Scientist: The target is a bacterial DUF86 domain-containing protein: MRDYKLYLSDILESAKKILDYTKNITYDEFMLDSKTIDAVVRNLEIIGEAANKIPEKITALYPEIPWRSMIGMRNLLVHEYFGVSIKIIWETIKRDIPDLIKKIENINL

The starting binder is a nanobody, numbered sequentially along its chain: QVQLVESGGGLVQPGRSLRLSCAASGYDIGLSSMAWYRQAPGKQRELVASIFPLGSSDYADSVKGRFTISRDNGKNTVYLQMNSLKPEDTAVYYCNVEVEDYWGQGTQVTVSS

Predicted complex (target, then binder):
């Protein structure tokens, strides 16, 4: 039980970094900011990697958390020849990441 | 090539439920943002519900608590569960892939008073 909490903490920390890095910027600014895009992509990969290490016994207790989609995003970012659409990354930042943070924070760590 | 096919519309009495389906072919909806829109006669098309790449969702105020958007990537399909239907929900409902701007043909929902 306790070992998986380190992976949950990694997910939460990386998600908060993504919000911090994209605070006060617009989509148009984001599209042109390759350093911030790279930093966000790295943290989405960390999120998926950490999610992949959490045992199914634990992930089954929290079906509201999108474990498979988090892992899927990491796999796409690592293996995509041309990469993921910048708009998909942006919508993940603006719509999914705040919700993910709430869901992880609701787990007793 | 790319097709979005809505189904599940029909005529229902107020207070009843319907489940709309939007099956995609020629396009993997995977981590795409998907949405349901509706258009009543003589009105502008309006956003009803959105589902985002990791599964978060947003709803128009008029449907919050009654409608639920969901996705089954195994079936390449997006759903709209519509509970507690009201006459003002009468419209043609359209499924949309935002990034690619693909649209379905629409399915009619009629809630008779």
């Amino acid at each position: 039980m306790r070992d998986y909490k380190l992976y949950l903490s990694d997910i939460l920390e990386s998600a908060k970094k993504i919000l911090d890095y994209t605070k006060n910027i617009t989509y148009d600014e984001f599209m042109l900011d390759s350093k911030t895009i790279d930093a966000v992509v790295r943290n989405l990969e960390i999120i998926g990697e950490a999610a992949n290490k959490i045992p199914e016994k634990i992930t089954a207790l929290y079906p509201e958390i999108p474990w498979r989609s988090m892992i899927g995003m990491r796999n796409l970012l690592v293996h995509e020849y041309f990469g993921v659409s910048i708009k998909i990354i942006w919508e993940t930042i603006k719509r999914d990441i705040p919700d993910l943070i709430k869901k992880i924070e609701n787990i007793n760590l | 090539q790319v097709q979005l096919v809505e189904s599940g519309g029909g005529l229902v009495q107020p207070g009843r439920s319907l489940r709309l389906s939007c099956a995609a072919s020629g396009y993997d909806i995977g981590l795409s943002s998907m949405a349901w829109y509706r258009q009543a006669p003589g009105k502008q098309r309006e956003l009803v519900a959105s589902i985002f790449p990791l599964g978060s969702s947003d709803y128009a105020d008029s449907v919050k608590g009654r409608f639920t958007i969901s996705r089954d990537n195994g079936k390449n399909t997006v759903y709209l569960q519509m509970n507690s239907l009201k006459p003002e929900d009468t419209a043609v409902y359209y499924c949309n892939v935002e990034v690619e701007d693909y649209w379905g043909q629409g399915t009619q929902v009629t809630v008779s008073s």

How does it sit?

Colleague: The structures and every change in binding here are computed, not measured. The nanobody lies against a mostly helical surface. Its CDR2, from F52 to D58, meets a patch that includes the target's M73, I88, T92, R95 and D96. In CDR1, L31 touches the target's M73 and L76, and S33 hydrogen-bonds to E91. In CDR3, V99 rests against the target's K87.

Scientist: The first round is F52Y, where the binder's phenylalanine lies against the target's R95. Does the variant retain less affinity than the starting design, our baseline?

Colleague: No, it is predicted to retain about the same, so F52 stays. Tyrosine lies against R95 too. An aromatic face suits arginine's flat, charged end, and the extra hydroxyl apparently adds little.

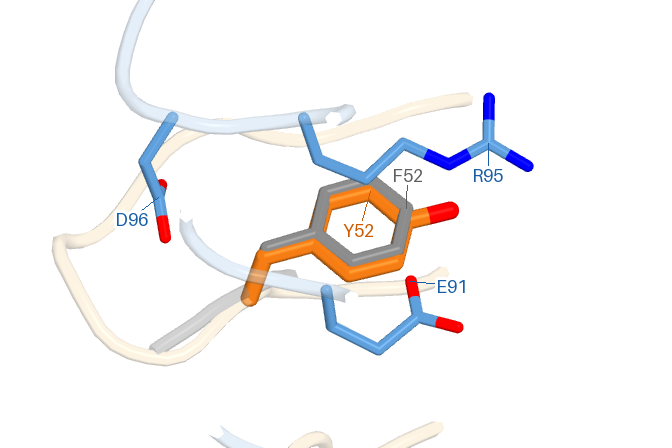
F52Y near the target's E91, R95 and D96, with the old side chain gray, the new one orange and target residues blue. Throughout, dashed lines are the polar contacts of just the one model drawn; the text follows the consensus of the predictions, so the two can differ.

Scientist: The binder's P53 touches the target's I88 and E91. Would you expect P53Q to help it engage?

Colleague: No, it should hinder engagement. Glutamine touches M73 and I88 and makes a backbone hydrogen bond to D96, but leaves E91. The binder's L31 and L54 also lose M73, and V99 loses K87. Proline's compact, rigid ring may help seat the surrounding residues.

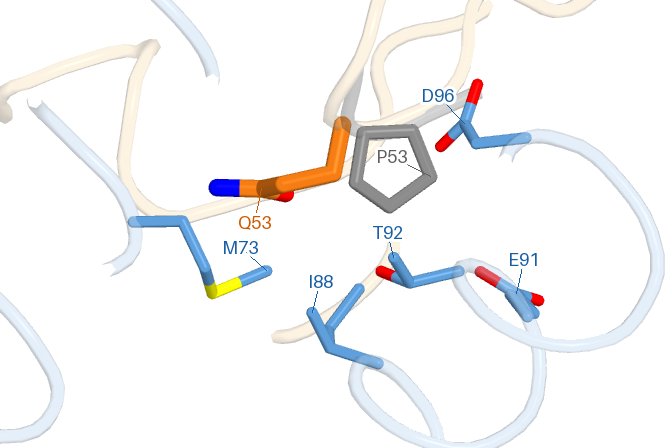
P53Q among the target's M73, I88, E91, T92 and D96.

Scientist: The binder's S56 hydrogen-bonds to the target's D96, D99 and the backbone of R95. What happens to binding with S56E?

Colleague: It probably deteriorates. Glutamate keeps the backbone bond to D96 and gains a salt bridge with the target's K103, but serine's other hydrogen bonds go. It also brings a negative charge close to D99, and that repulsion may outweigh the new bridge.

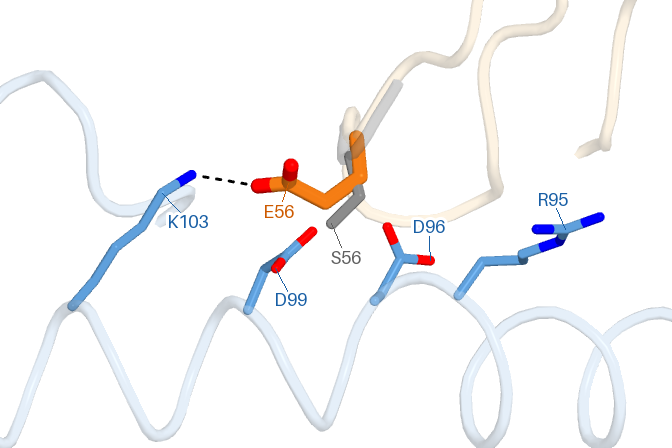
S56E with the target's R95, D96, D99 and K103.

Scientist: Is the interaction likely to be reinforced by S33R, which replaces the serine bonded to the target's E91?

Colleague: No, it is likely left about as is, and S33 stays. Arginine forms a salt bridge with E91, and the binder's S56 and S57 gain contacts with R95. The cost of ordering a long side chain and stripping water from the charges may cancel the benefit.

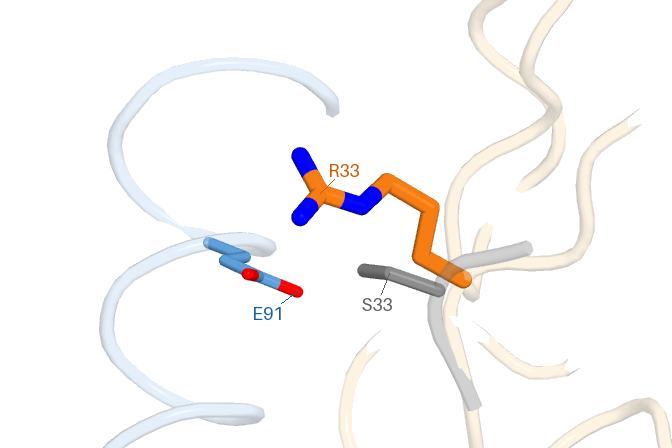
S33R beside the target's E91.

Scientist: Back to the ring against the target's R95. Does F52R reduce the binder's affinity?

Colleague: Yes, predicted affinity falls sharply, and no reliable bound arrangement emerges. I infer that trading an aromatic face for a positive charge beside R95 turns a favorable contact into a repulsive one.

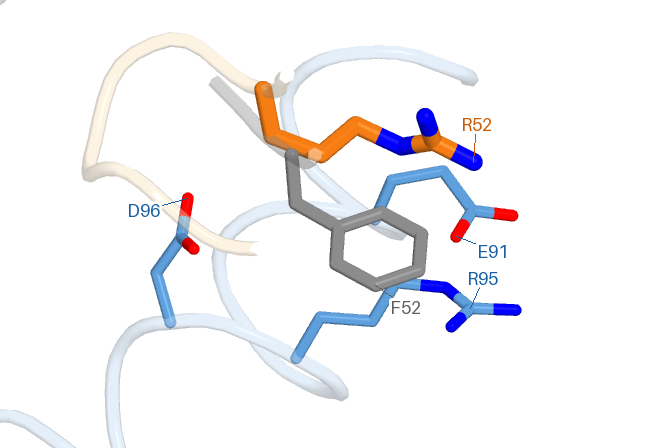
F52R near the target's E91, R95 and D96.

Scientist: The binder's L54 nestles among the target's S69, M70, M73, T92 and D96, with a backbone hydrogen bond to D96. Does L54I retain less affinity than the baseline?

Colleague: Yes, far less in the prediction. Isoleucine keeps most of those contacts but loses M70, and the binder's S56 loses its hydrogen bond to D99. Those changes look modest for such a drop. Isoleucine branches closer to the backbone than leucine, so shape may matter as much as hydrophobicity.

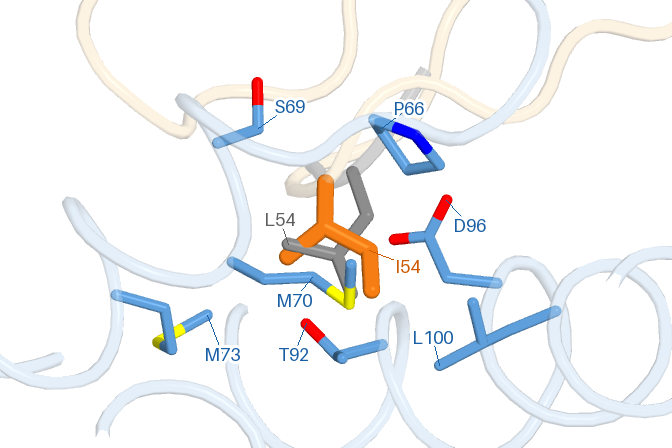
L54I among the target's S69, M70, M73, T92 and D96.

Scientist: Would you expect L31F to help? That CDR1 leucine touches the target's M73 and L76.

Colleague: Yes, it should help, and it becomes the baseline. Phenylalanine keeps both contacts and extends to S69 and G72. The binder's P53 picks up T92, although L54 lets go of M70. The broader ring probably covers more of the helix, where G72, having no side chain, leaves room for it.

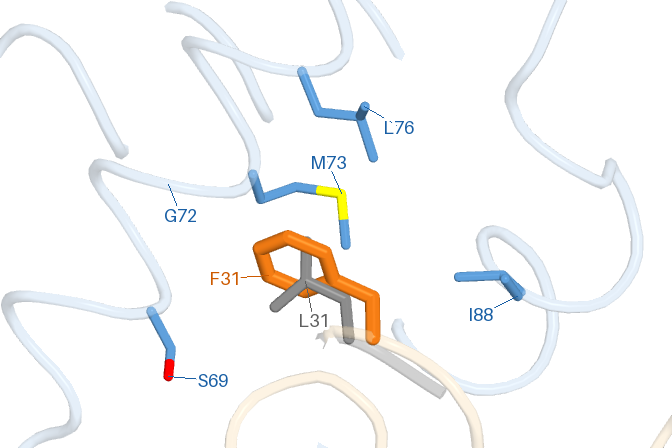
L31F against the target's S69, G72, M73, L76 and I88.

Scientist: With F31 in place, what happens to binding when the binder carries V99E? Its valine touches the target's K87.

Colleague: Binding probably improves, and the baseline now carries both F31 and E99. Glutamate still lies against K87 and also reaches I88. Its length may explain the added contact, and its negative charge could suit the nearby lysine, though no salt bridge appears in the model.

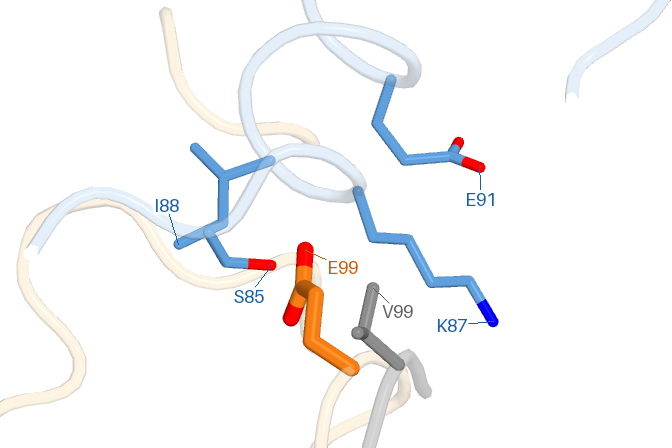
V99E near the target's S85, K87, I88 and E91.

Scientist: The binder's L54 now contacts the target's S69, M73, T92 and D96. Is the interaction likely to be reinforced by L54K?

Colleague: No, it is likely undermined severely, and the nanobody has no dependable placement. Lysine might seem a partner for D96, but it probably puts a charge into a snug, partly nonpolar site that suits leucine.

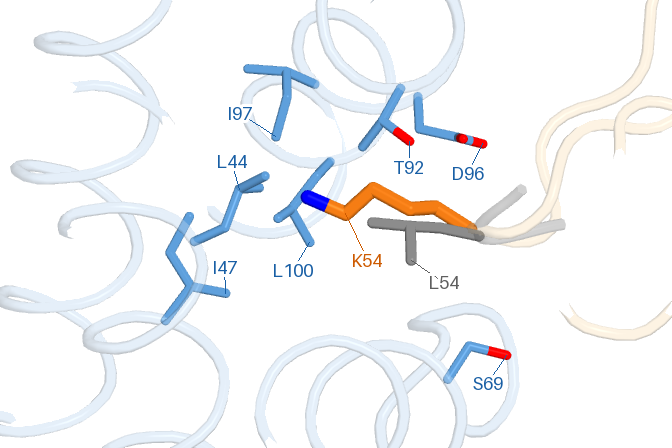
L54K overlaid on the baseline's pose, with the target's L44, I47, S69, T92 and D96.

Scientist: Does P53Y reduce affinity? The proline currently sits against the target's I88, E91 and T92.

Colleague: Yes, affinity seems to decrease greatly. Tyrosine leaves those residues for S69 and M73, hydrogen-bonding to their backbone, while its own backbone bonds to D96. Meanwhile the binder's F31 loses S69, G72 and M73. As with glutamine, a larger residue here appears to compete with position 31 for the same surface.

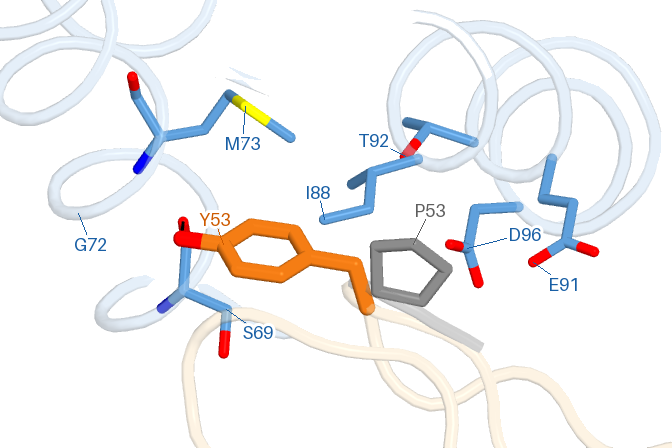
P53Y among the target's S69, G72, M73, I88, E91, T92 and D96.

Scientist: The next mutation is L54R, again at the leucine lying between the target's M73, T92 and D96. Does it retain less affinity than the baseline?

Colleague: Yes, it is predicted to retain much less, with no convincing complex to inspect. Arginine is long and charged like lysine, and presumably cannot reproduce leucine's close nonpolar fit either.

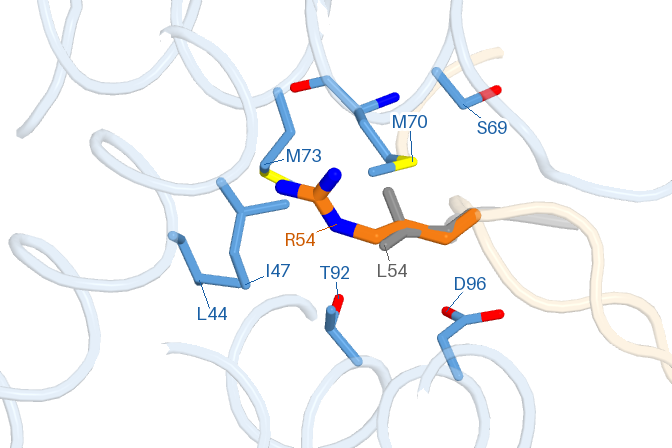
L54R overlaid on the baseline's pose, with the target's S69, M70, M73, T92 and D96.

Scientist: Would you expect S56H to help? The serine is still hydrogen-bonded to the target's D96 and D99.

Colleague: No, predicted engagement is about unchanged, so S56 remains. Histidine gives up the side-chain hydrogen bonds but keeps the backbone bond to D96 and lies against R95, D96 and D99. The binder's F31 trades S69 and G72 for I88, and P53 loses T92. Serine's hydroxyl thus looks replaceable, which points toward charge as glutamate's problem.

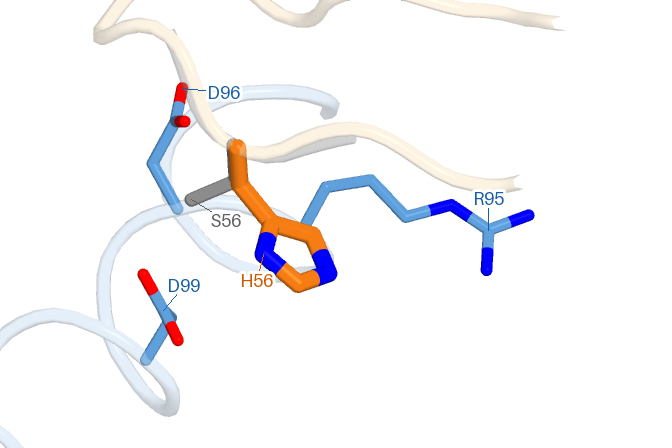
S56H beside the target's R95, D96 and D99.

Scientist: In this baseline, the binder's S33 only grazes the target's E91. What happens to binding with S33D?

Colleague: It probably deteriorates badly, and the model cannot settle on a trustworthy complex. Aspartate would put a negative charge near E91. Since serine and arginine are both tolerated, repulsion is the likely cause, even from a position making so little contact.

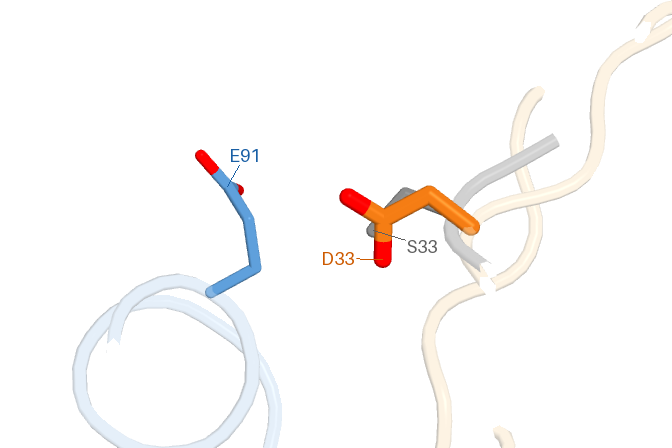
S33D beside the target's E91.

Scientist: Is the interaction likely to be reinforced by F52N, replacing the ring that covers the target's R95?

Colleague: No, it is likely weakened a great deal, with no credible docking. Asparagine is uncharged, so repulsion cannot explain every loss at this position. What phenylalanine and tyrosine share is a broad aromatic face, and that seems to be what R95 needs.

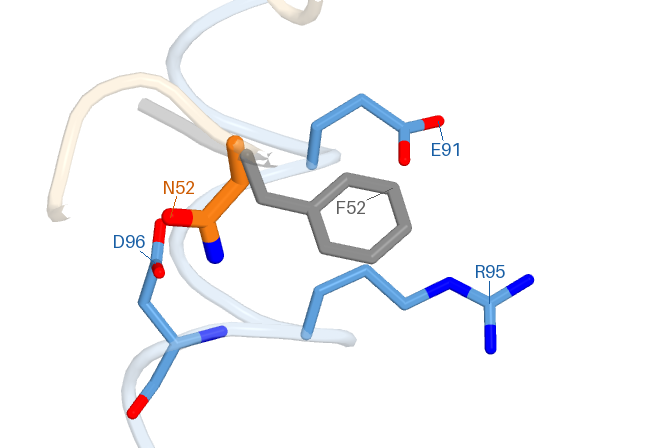
F52N overlaid on the baseline's pose, with the target's E91, R95 and D96.

Scientist: The binder's F31 spans the target's S69, G72, M73 and L76. Does F31P reduce affinity?

Colleague: Yes, computed affinity drops steeply. Proline keeps L76 and touches I88, but leaves S69, G72 and M73, while the binder's P53 loses T92. It is probably too short to cover that helix, and its constrained backbone may also reshape CDR1.

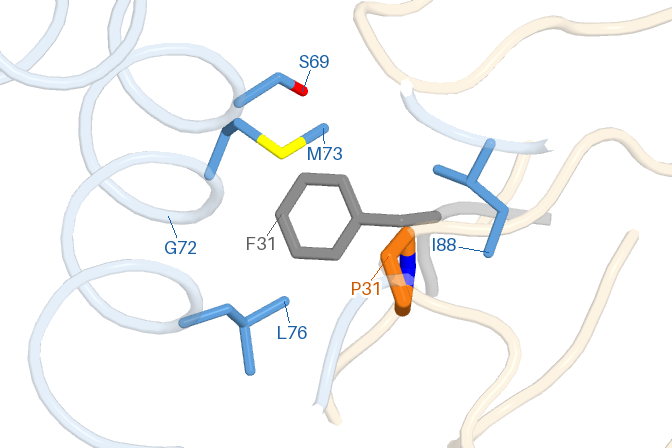
F31P with the target's S69, G72, M73, L76 and I88.

Scientist: The binder's G55 makes a backbone hydrogen bond to the target's D96. Does G55R retain less affinity than the baseline?

Colleague: Yes, it is expected to retain far less. Arginine hydrogen-bonds to S69, but the bond to D96 disappears. The binder's F31 also loses S69, and P53 loses T92. Glycine may allow a turn that aims the backbone at D96, though one substitution cannot separate that from simple crowding.

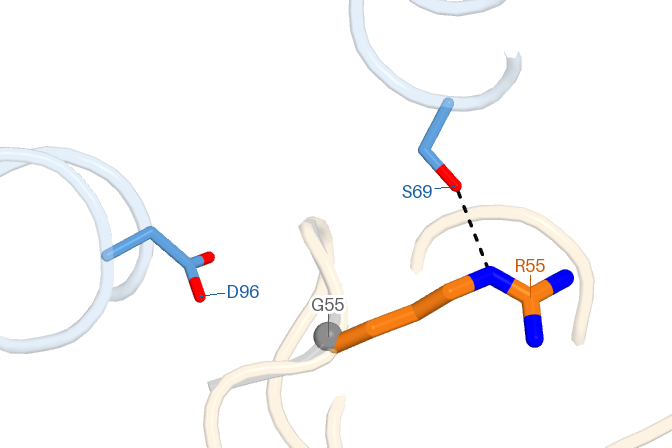
G55R near the target's S69 and D96.

Scientist: Would you expect L54A to help, shortening the leucine that meets the target's S69, M73, T92 and D96?

Colleague: No, it should hinder engagement severely, and the bound position becomes too uncertain to read. Alanine adds neither charge nor bulk, so it probably leaves the site underfilled. Together with isoleucine, lysine and arginine, it suggests a need for leucine's particular size and shape.

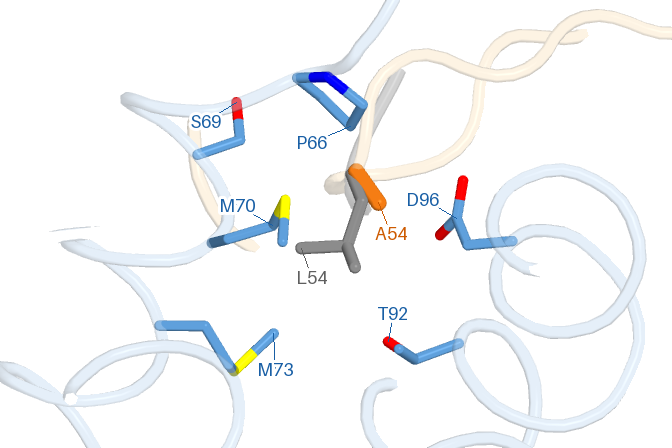
L54A overlaid on the baseline's pose, with the target's P66, S69, M70, M73, T92 and D96.

Scientist: What happens with F52R now that the binder carries F31 and E99? The phenylalanine at 52 still rests on the target's R95.

Colleague: Binding probably deteriorates sharply, again without a believable complex. The gains elsewhere apparently cannot make up for losing the ring and placing a like charge beside R95.

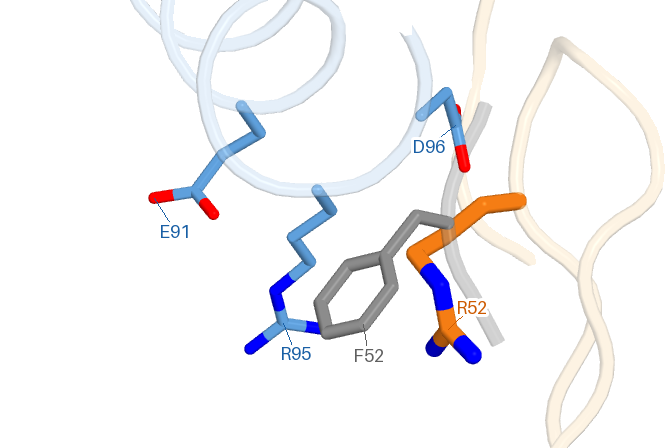
F52R with the target's E91, R95 and D96.

Scientist: Which design comes out best overall?

Colleague: The one carrying L31F and V99E. It is predicted to bind far better than the start, although its modelled interface is only moderately certain. Its sequence is: QVQLVESGGGLVQPGRSLRLSCAASGYDIGFSSMAWYRQAPGKQRELVASIFPLGSSDYADSVKGRFTISRDNGKNTVYLQMNSLKPEDTAVYYCNVEEEDYWGQGTQVTVSS

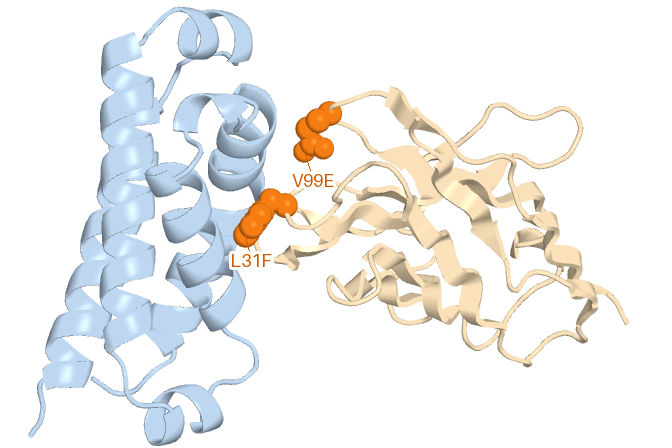
The final complex, with the target pale blue, the binder pale orange and the mutated side chains as orange spheres.

Scientist: So what does this target want from a binder?

Colleague: The predictions favor keeping the CDR2 core. That means an aromatic ring at binder position 52 against the target's R95, proline at 53 against I88, E91 and T92, and leucine at 54 among S69, M73, T92 and D96. Glycine at 55 and serine at 56 add to the hydrogen bonding with D96, with histidine tolerated at 56. Around that core, the predictions favor phenylalanine at 31 across the target's S69, G72, M73 and L76, and glutamate at 99 beside K87 and I88.

They argue against acidic residues at 33 and 56, near the target's E91 and D99, and against losing the ring at 52 or putting proline at 31. Larger side chains at 53 or 55 also fare poorly, as does every replacement tried at 54. A new salt bridge or hydrogen bond is no guarantee of a predicted gain, especially when it costs the neighboring residues their fit.